Biochemist: The target is a bacterial DUF5333 domain-containing protein.

Target sequence: MKTLFASALTAAILAQPVLALEPLAQEKYINDRLIAARIADRVRRTCPSIDGRILYAYGEARKLKSYARKKGYSANEIDAFLDSKPDKKRIYAIAEDYLSRNGATQDDPESYCRIGRAEIEKNTIIGSLLVAK

Starting minibinder: EEFSEEYVLSFLESYGEKAENFLGLLKMIFGDEHVKDPEVFAKFLSEQFKDNPEGLKKFLELFKEDMEEMLQ

Folding the sequences together gives this model.
């Protein structure tokens, strides 16, 4: 009497988990750049001696959306995130905290100029969006 | 003037409401005040590029590319 030993190797195939994309609100590269852009906007609006690089900022925004699409986010996910009131509020709060920690004072435009000049000098992401008059 | 405020406004309006979500990134970066509608945004762009018509031209070319991609 011959016993059949069927080896079910297909049942032992380890299905590797498909790594889910993190929520856009937790994607560091994207959020860091949106925060930096908000800081730069606050500087250009408040400091009369610093302009925003509007064309460059638009180009960077286009790259950021392209990055998100290449990472696997759908157009609808990206658009919903960019239009998200809770995410805007979070990003704005982080940007205001950064400005405050670096000496920005609401009634002192020069405090914003000092921040903007330092960022430009150090060639940070924030500074790359700005130009001194 | 090659890129008058009226030209920019007409250009932006040609894409209608389909551009609203695309402008969301600019609203997040530059605040709603400048980007809330085509008329305000056209004025903003005209003022920002007042002495830089080549920069405005390039901006509008990129904007056109992005809008045409969305319509596919």
């Amino acid at each position: 009497m011959k016993t059949l030993f069927a080896s079910a190797l297909t049942a032992a195939i380890l299905a590797q988990p498909v790594l889910a994309l993190e929520p856009l609100a937790q994607e560091k590269y994207i959020n860091d750049r949106l925060i930096a852009a908000r800081i730069a906007d606050r500087v250009r609006r408040t400091c009369p001696s610093i302009d925003g690089r509007i064309l460059y900022a638009y180009g960077e925004a286009r790259k950021l959306k392209s990055y998100a699409r290449k990472k696997g986010y759908s157009a609808n996910e990206i658009d919903a995130f960019l239009d998200s009131k809770p995410d805007k509020k979070r990003i704005y709060a982080i940007a205001e905290d950064y400005l405050s920690r670096n000496g920005a004072t609401q009634d002192d435009p020069e405090s914003y100029c000092r921040i903007g000049r330092a960022e430009i000098e150090k060639n940070t992401i924030i500074g790359s969006l700005l130009v001194a008059k | 003037e090659e890129f008058s405020e009226e030209y920019v406004l007409s250009f932006l309006e040609s894409y209608g409401e389909k551009a609203e979500n695309f402008l969301g990134l600019l609203k997040m970066i530059f605040g709603d005040e400048h980007v809330k509608d085509p008329e305000v945004f056209a004025k903003f762009l005209s003022e920002q590029f007042k002495d830089n018509p080549e920069g405005l031209k390039k901006f509008l070319e990129l904007f056109k590319e992005d809008m045409e991609e969305m319509l596919q």

Structural biologist: All structures and binding effects here come from computed models of the complex, not from measurements.

Biochemist: What does F30L do in the binder's second helix?

Structural biologist: F30 rests against target I54, and its backbone hydrogen-bonds to target R45. The mutation is predicted to improve binding, so this candidate becomes the parent. Leucine keeps the I54 contact, though the hydrogen bond is absent from this model. A smaller hydrophobic side chain may simply fit better.

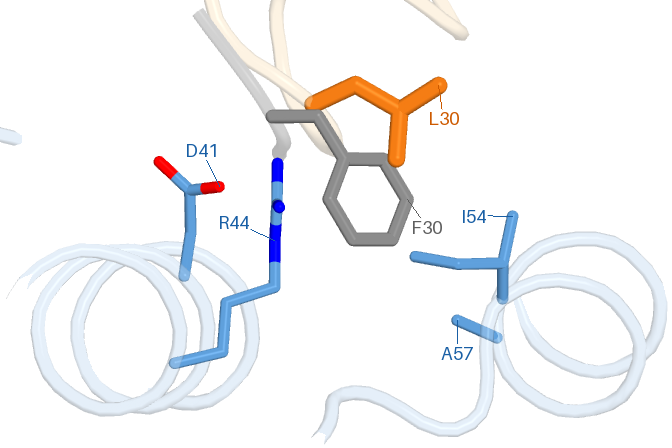
F30L near target D41, R44, I54 and A57, with the old side chain gray, the new one orange and target residues blue. Throughout, dashed lines are the polar contacts of just the one model drawn; some don't hold up in repeat predictions, and the text doesn't count them.

Biochemist: What about E33P, in the third helix?

Structural biologist: E33 lies against target R45 and forms a salt bridge with it. Proline is expected to reduce affinity sharply. It makes no stable target contact, and binder H34 loses its hydrogen bonds to target R44 and R45. Removing the charge and constraining the backbone probably both contribute.

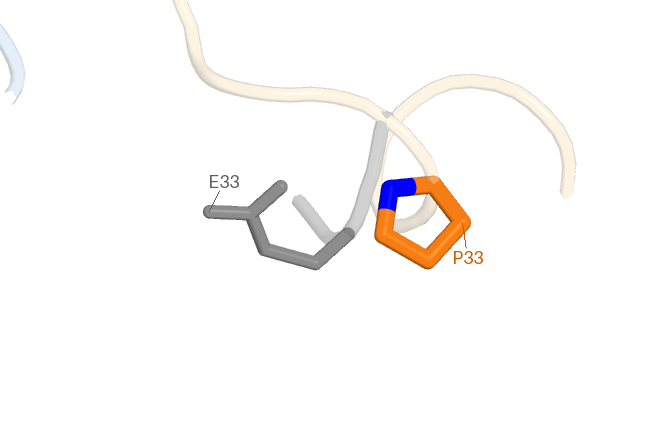
E33P, with the parent superimposed on the new pose.

Biochemist: And L62Q, in the fifth helix?

Structural biologist: Binder L62 sits against target Y58 and R62. This mutation is predicted to be strongly deleterious. The candidate cannot be placed reliably on the target, so its contacts are unknown, but a polar amide may be a poor cover for the tyrosine ring and arginine's hydrocarbon stem.

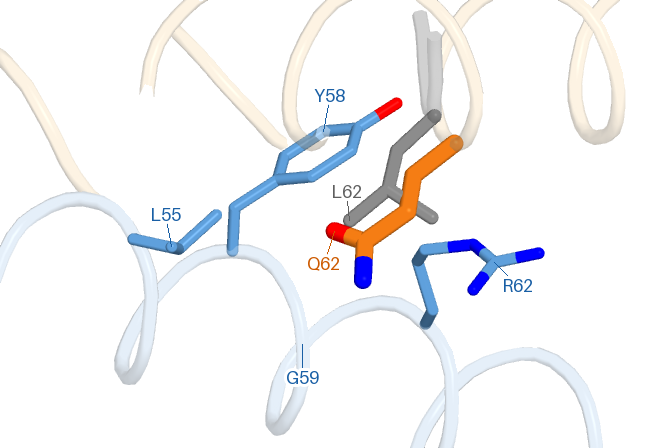
L62Q with target L55, Y58, G59 and R62.

Biochemist: How does D66L fare, a turn further along?

Structural biologist: D66 hydrogen-bonds to target Y58 and nestles against target R62 in a salt bridge. Leucine is predicted to impair binding severely. No dependable arrangement of the complex emerges, plausibly because leucine can supply neither polar interaction.

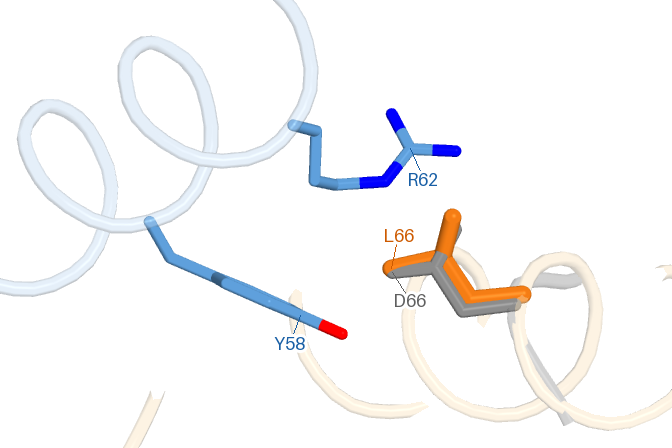
D66L superimposed on the parent's pose, with target Y58 and R62.

Biochemist: What happens with L26K, in the second helix?

Structural biologist: L26 touches target Y58. Lysine is expected to reduce affinity. It finds no lasting partner, and nearby contacts shift: binder M28 leaves target K88 and I91, while binder K27 gains a salt bridge to target D83. Lost hydrophobic contact with the tyrosine is a likely cause.

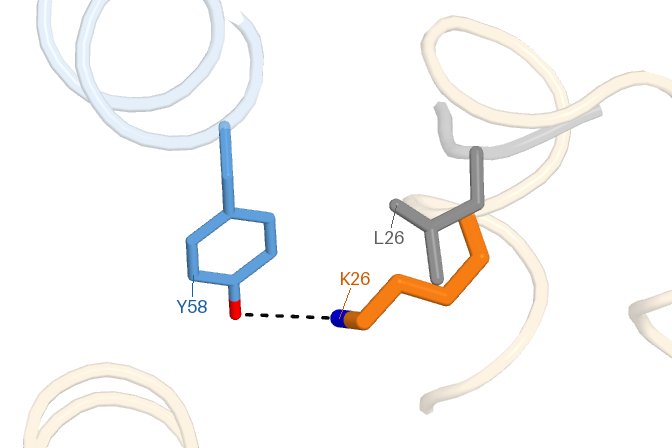
L26K beside target Y58.

Biochemist: And F49W, in the fourth helix?

Structural biologist: F49 lies across target I54 and L55. Tryptophan is predicted to be highly deleterious. The binder's placement becomes uncertain, so I can only suggest that the larger ring does not fit the space phenylalanine fills.

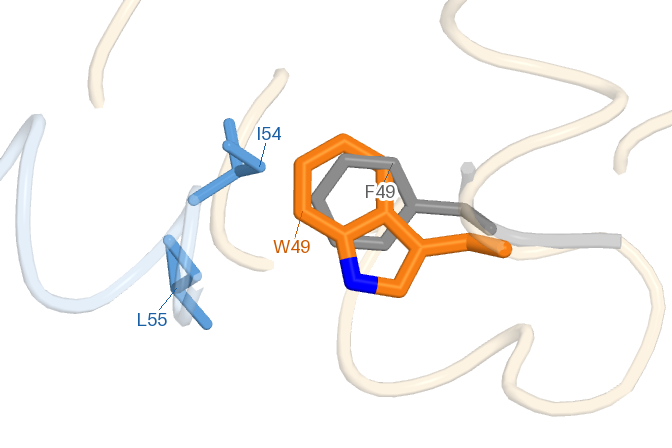
F49W with target I54 and L55.

Biochemist: What does D66M give?

Structural biologist: It replaces the aspartate that bonds to target Y58 and R62. Methionine is expected to reduce affinity greatly, and leaves no trustworthy model of the complex. Branched and flexible hydrophobic residues fare alike here, suggesting that the carboxylate is what matters.

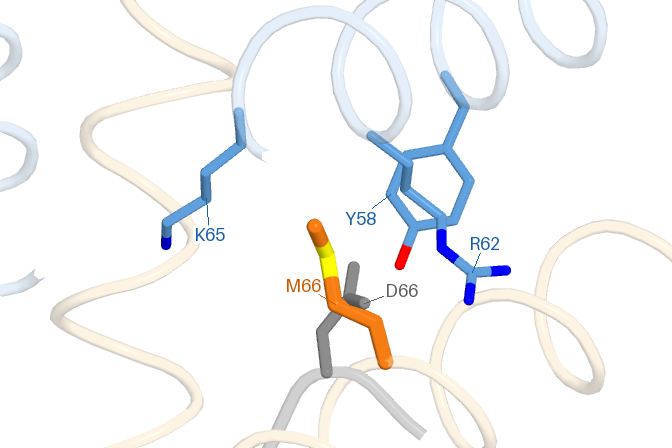
D66M with target Y58, R62 and K65.

Biochemist: How about L30Q, in the second helix?

Structural biologist: The parent's L30 contacts target I54. Glutamine is predicted to impair binding substantially. Its backbone hydrogen-bonds to target R45, but the I54 contact disappears, as does the one between binder F59 and target L55. Nonpolar packing seems to count for more here than that hydrogen bond.

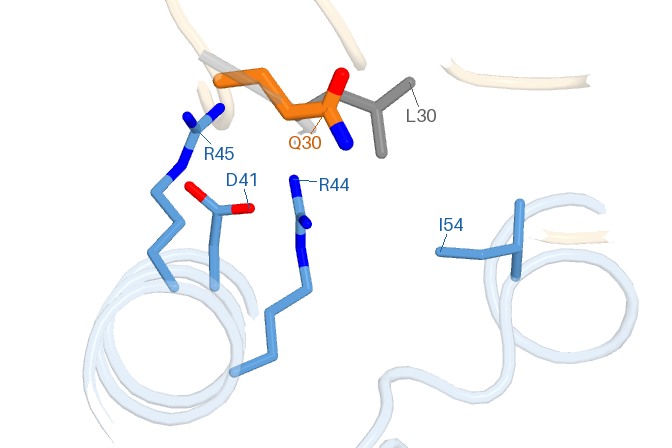
L30Q among target D41, R44, R45 and I54.

Biochemist: And E33D, in the third helix?

Structural biologist: E33 leans on target R45 and pairs with its charge. Aspartate is expected to enhance affinity, making F30L/E33D the parent. It retains the salt bridge without the additional packing. A shorter side chain may give up less freedom on pairing, though the contacts alone do not explain the gain.

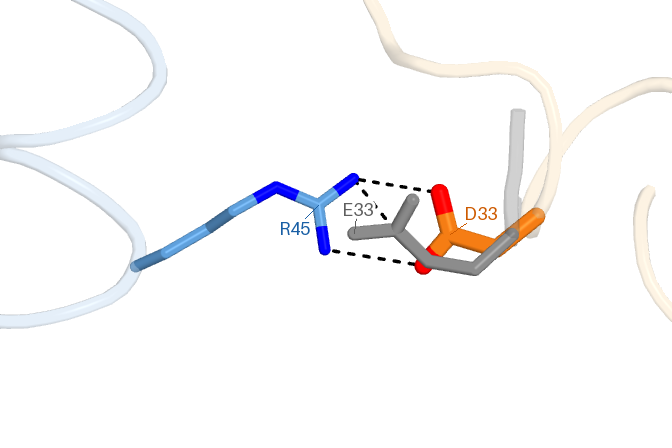
E33D beside target R45.

Biochemist: What about D32E, next door?

Structural biologist: D32 forms a salt bridge with target K88. The mutation is predicted to be neutral, and the parent keeps aspartate. Glutamate only grazes K88, which suggests that a close ion pair is not essential here.

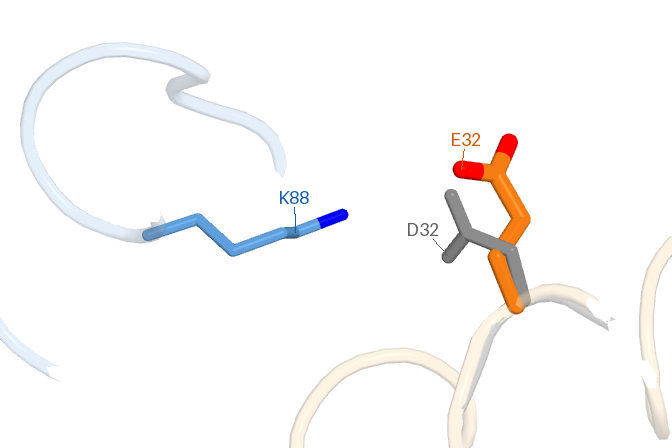
D32E beside target K88.

Biochemist: What does G24I do in the second helix?

Structural biologist: G24 makes only marginal contact with target L82 and D83. Isoleucine is predicted to impair binding severely. It reaches both residues and target D79, but other contacts vanish, including binder M28 with target I91 and binder F49 with target I54. The added bulk may wedge the binder out of position.

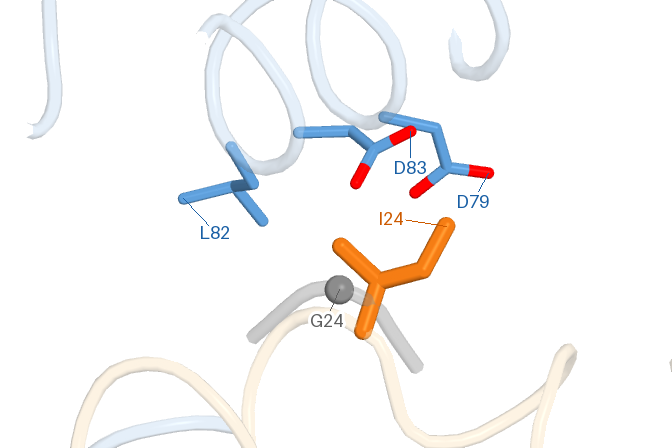
G24I with target D79, L82 and D83.

Biochemist: And G24F?

Structural biologist: The same glycine, just brushing target L82 and D83, now gives way to a ring. This is expected to reduce affinity greatly. Phenylalanine meets D83, while binder L25 loses target A61. Both substitutions suggest that there is little room here for a large side chain.

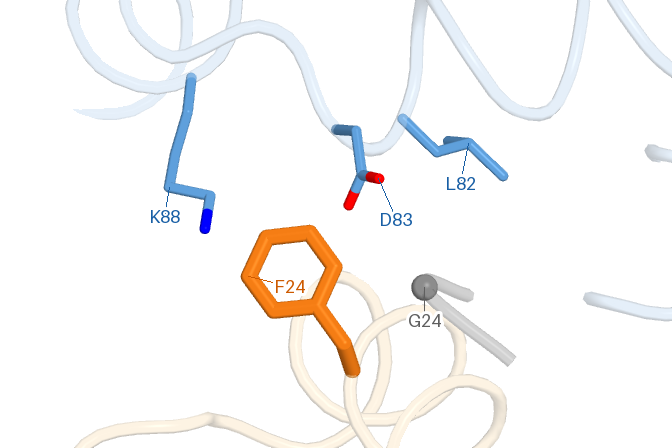
G24F with target L82, D83 and K88, and the parent superimposed on the new pose.

Biochemist: How does F59V fare, in the fifth helix?

Structural biologist: F59 spans target L55 and Y58. Valine is predicted to be strongly deleterious. It holds on to L55 but no longer reaches Y58, so the position probably needs enough length to cover both.

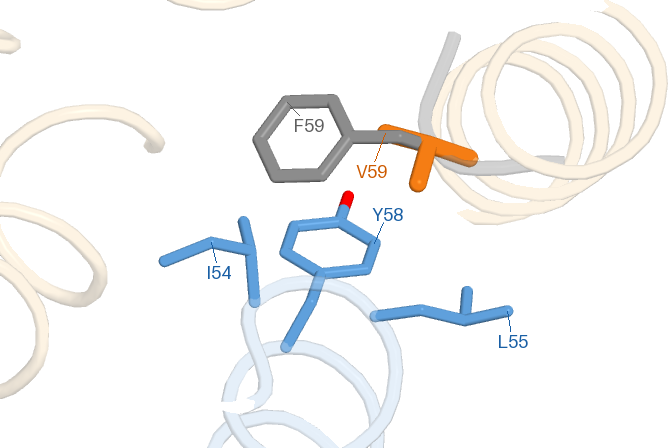
F59V with target I54, L55 and Y58.

Biochemist: What about Q48V, in the fourth helix?

Structural biologist: Q48 rests on target I54. Affinity is expected to stay about the same, so the parent is unchanged. Valine also touches I54, although binder F49 loses its contact with that residue. The glutamine's amide appears dispensable.

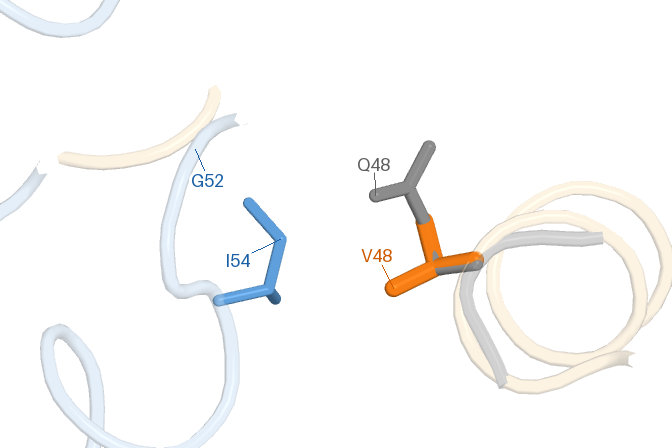
Q48V with target G52 and I54.

Biochemist: And G31N, in the loop between the second and third helices?

Structural biologist: G31 lies just within reach of target R45. Asparagine is predicted to impair binding substantially. It only skims target D41 and R45, while binder D33 loses its salt bridge to R45 and binder H34 its hydrogen bond to target R44. Glycine may permit a tight turn that positions both binder residues.

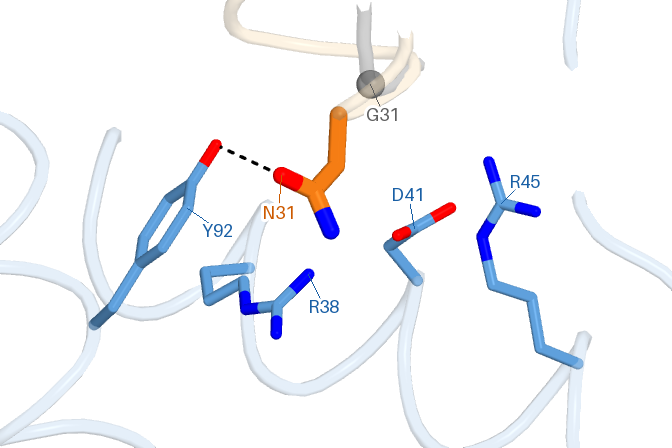
G31N with target R38, D41, R45 and Y92.

Biochemist: What happens with K58Q, in the fifth helix?

Structural biologist: Binder K58 lies against target L55. This mutation is predicted to be neutral and is not carried forward. Glutamine makes the same contact, which probably depends on the side chain's methylene groups more than its charge.

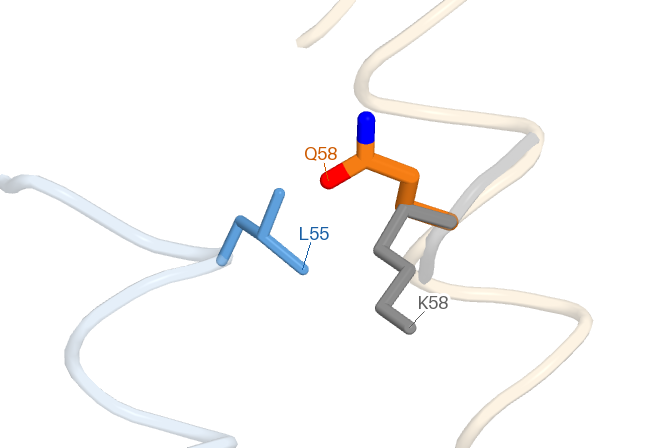
K58Q beside target L55.

Biochemist: And L26A, in the second helix?

Structural biologist: L26 is one of the residues around target Y58. Alanine is expected to reduce affinity. Like lysine, it keeps no consistent target contact, supporting the idea that this position needs a sizeable hydrophobic group against the ring.

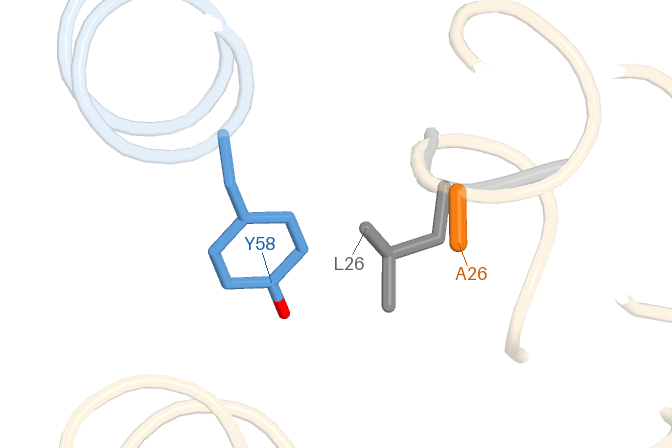
L26A beside target Y58.

Biochemist: Which candidate comes out best overall?

Structural biologist: F30L/E33D, which is predicted to improve binding greatly over the starting design.

Its sequence: EEFSEEYVLSFLESYGEKAENFLGLLKMILGDDHVKDPEVFAKFLSEQFKDNPEGLKKFLELFKEDMEEMLQ

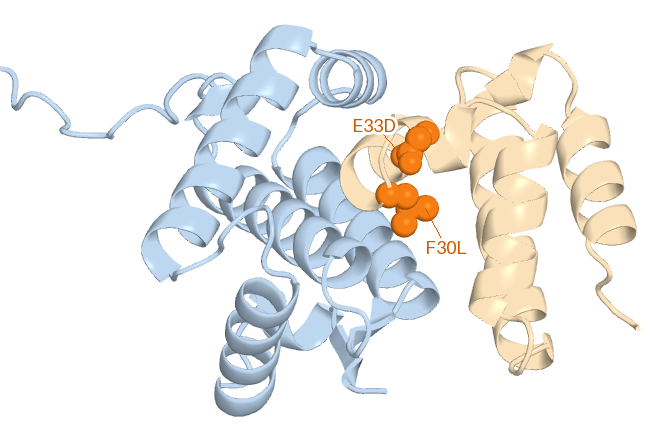
The whole complex, with the target pale blue, the binder pale orange and the F30L/E33D side chains as orange spheres.

Biochemist: What does this target want from a binder?

Structural biologist: The predictions favor hydrophobic cover for target I54, L55 and Y58, supplied by binder L26, I29, L30, F44, F49, F59 and L62. Size matters: leucine is preferred to phenylalanine at binder position 30, while phenylalanine is preferred to tryptophan at 49 and to valine at 59. Binder L25 and M28 extend the packing toward target L82, though neither is varied here.

They also favor acidic partners for the target's arginines: aspartate at binder position 33 for R45, and at 66 for R62 and the nearby Y58 hydroxyl. Binder H34 and E65 add further polar contacts. Positions 32, 48 and 58 of the binder each tolerate the one alternative modelled.

The models argue against bulk at binder G24, asparagine at G31, proline at 33, hydrophobic replacements for D66, alanine at 26, and polar side chains at 26, 30 or 62.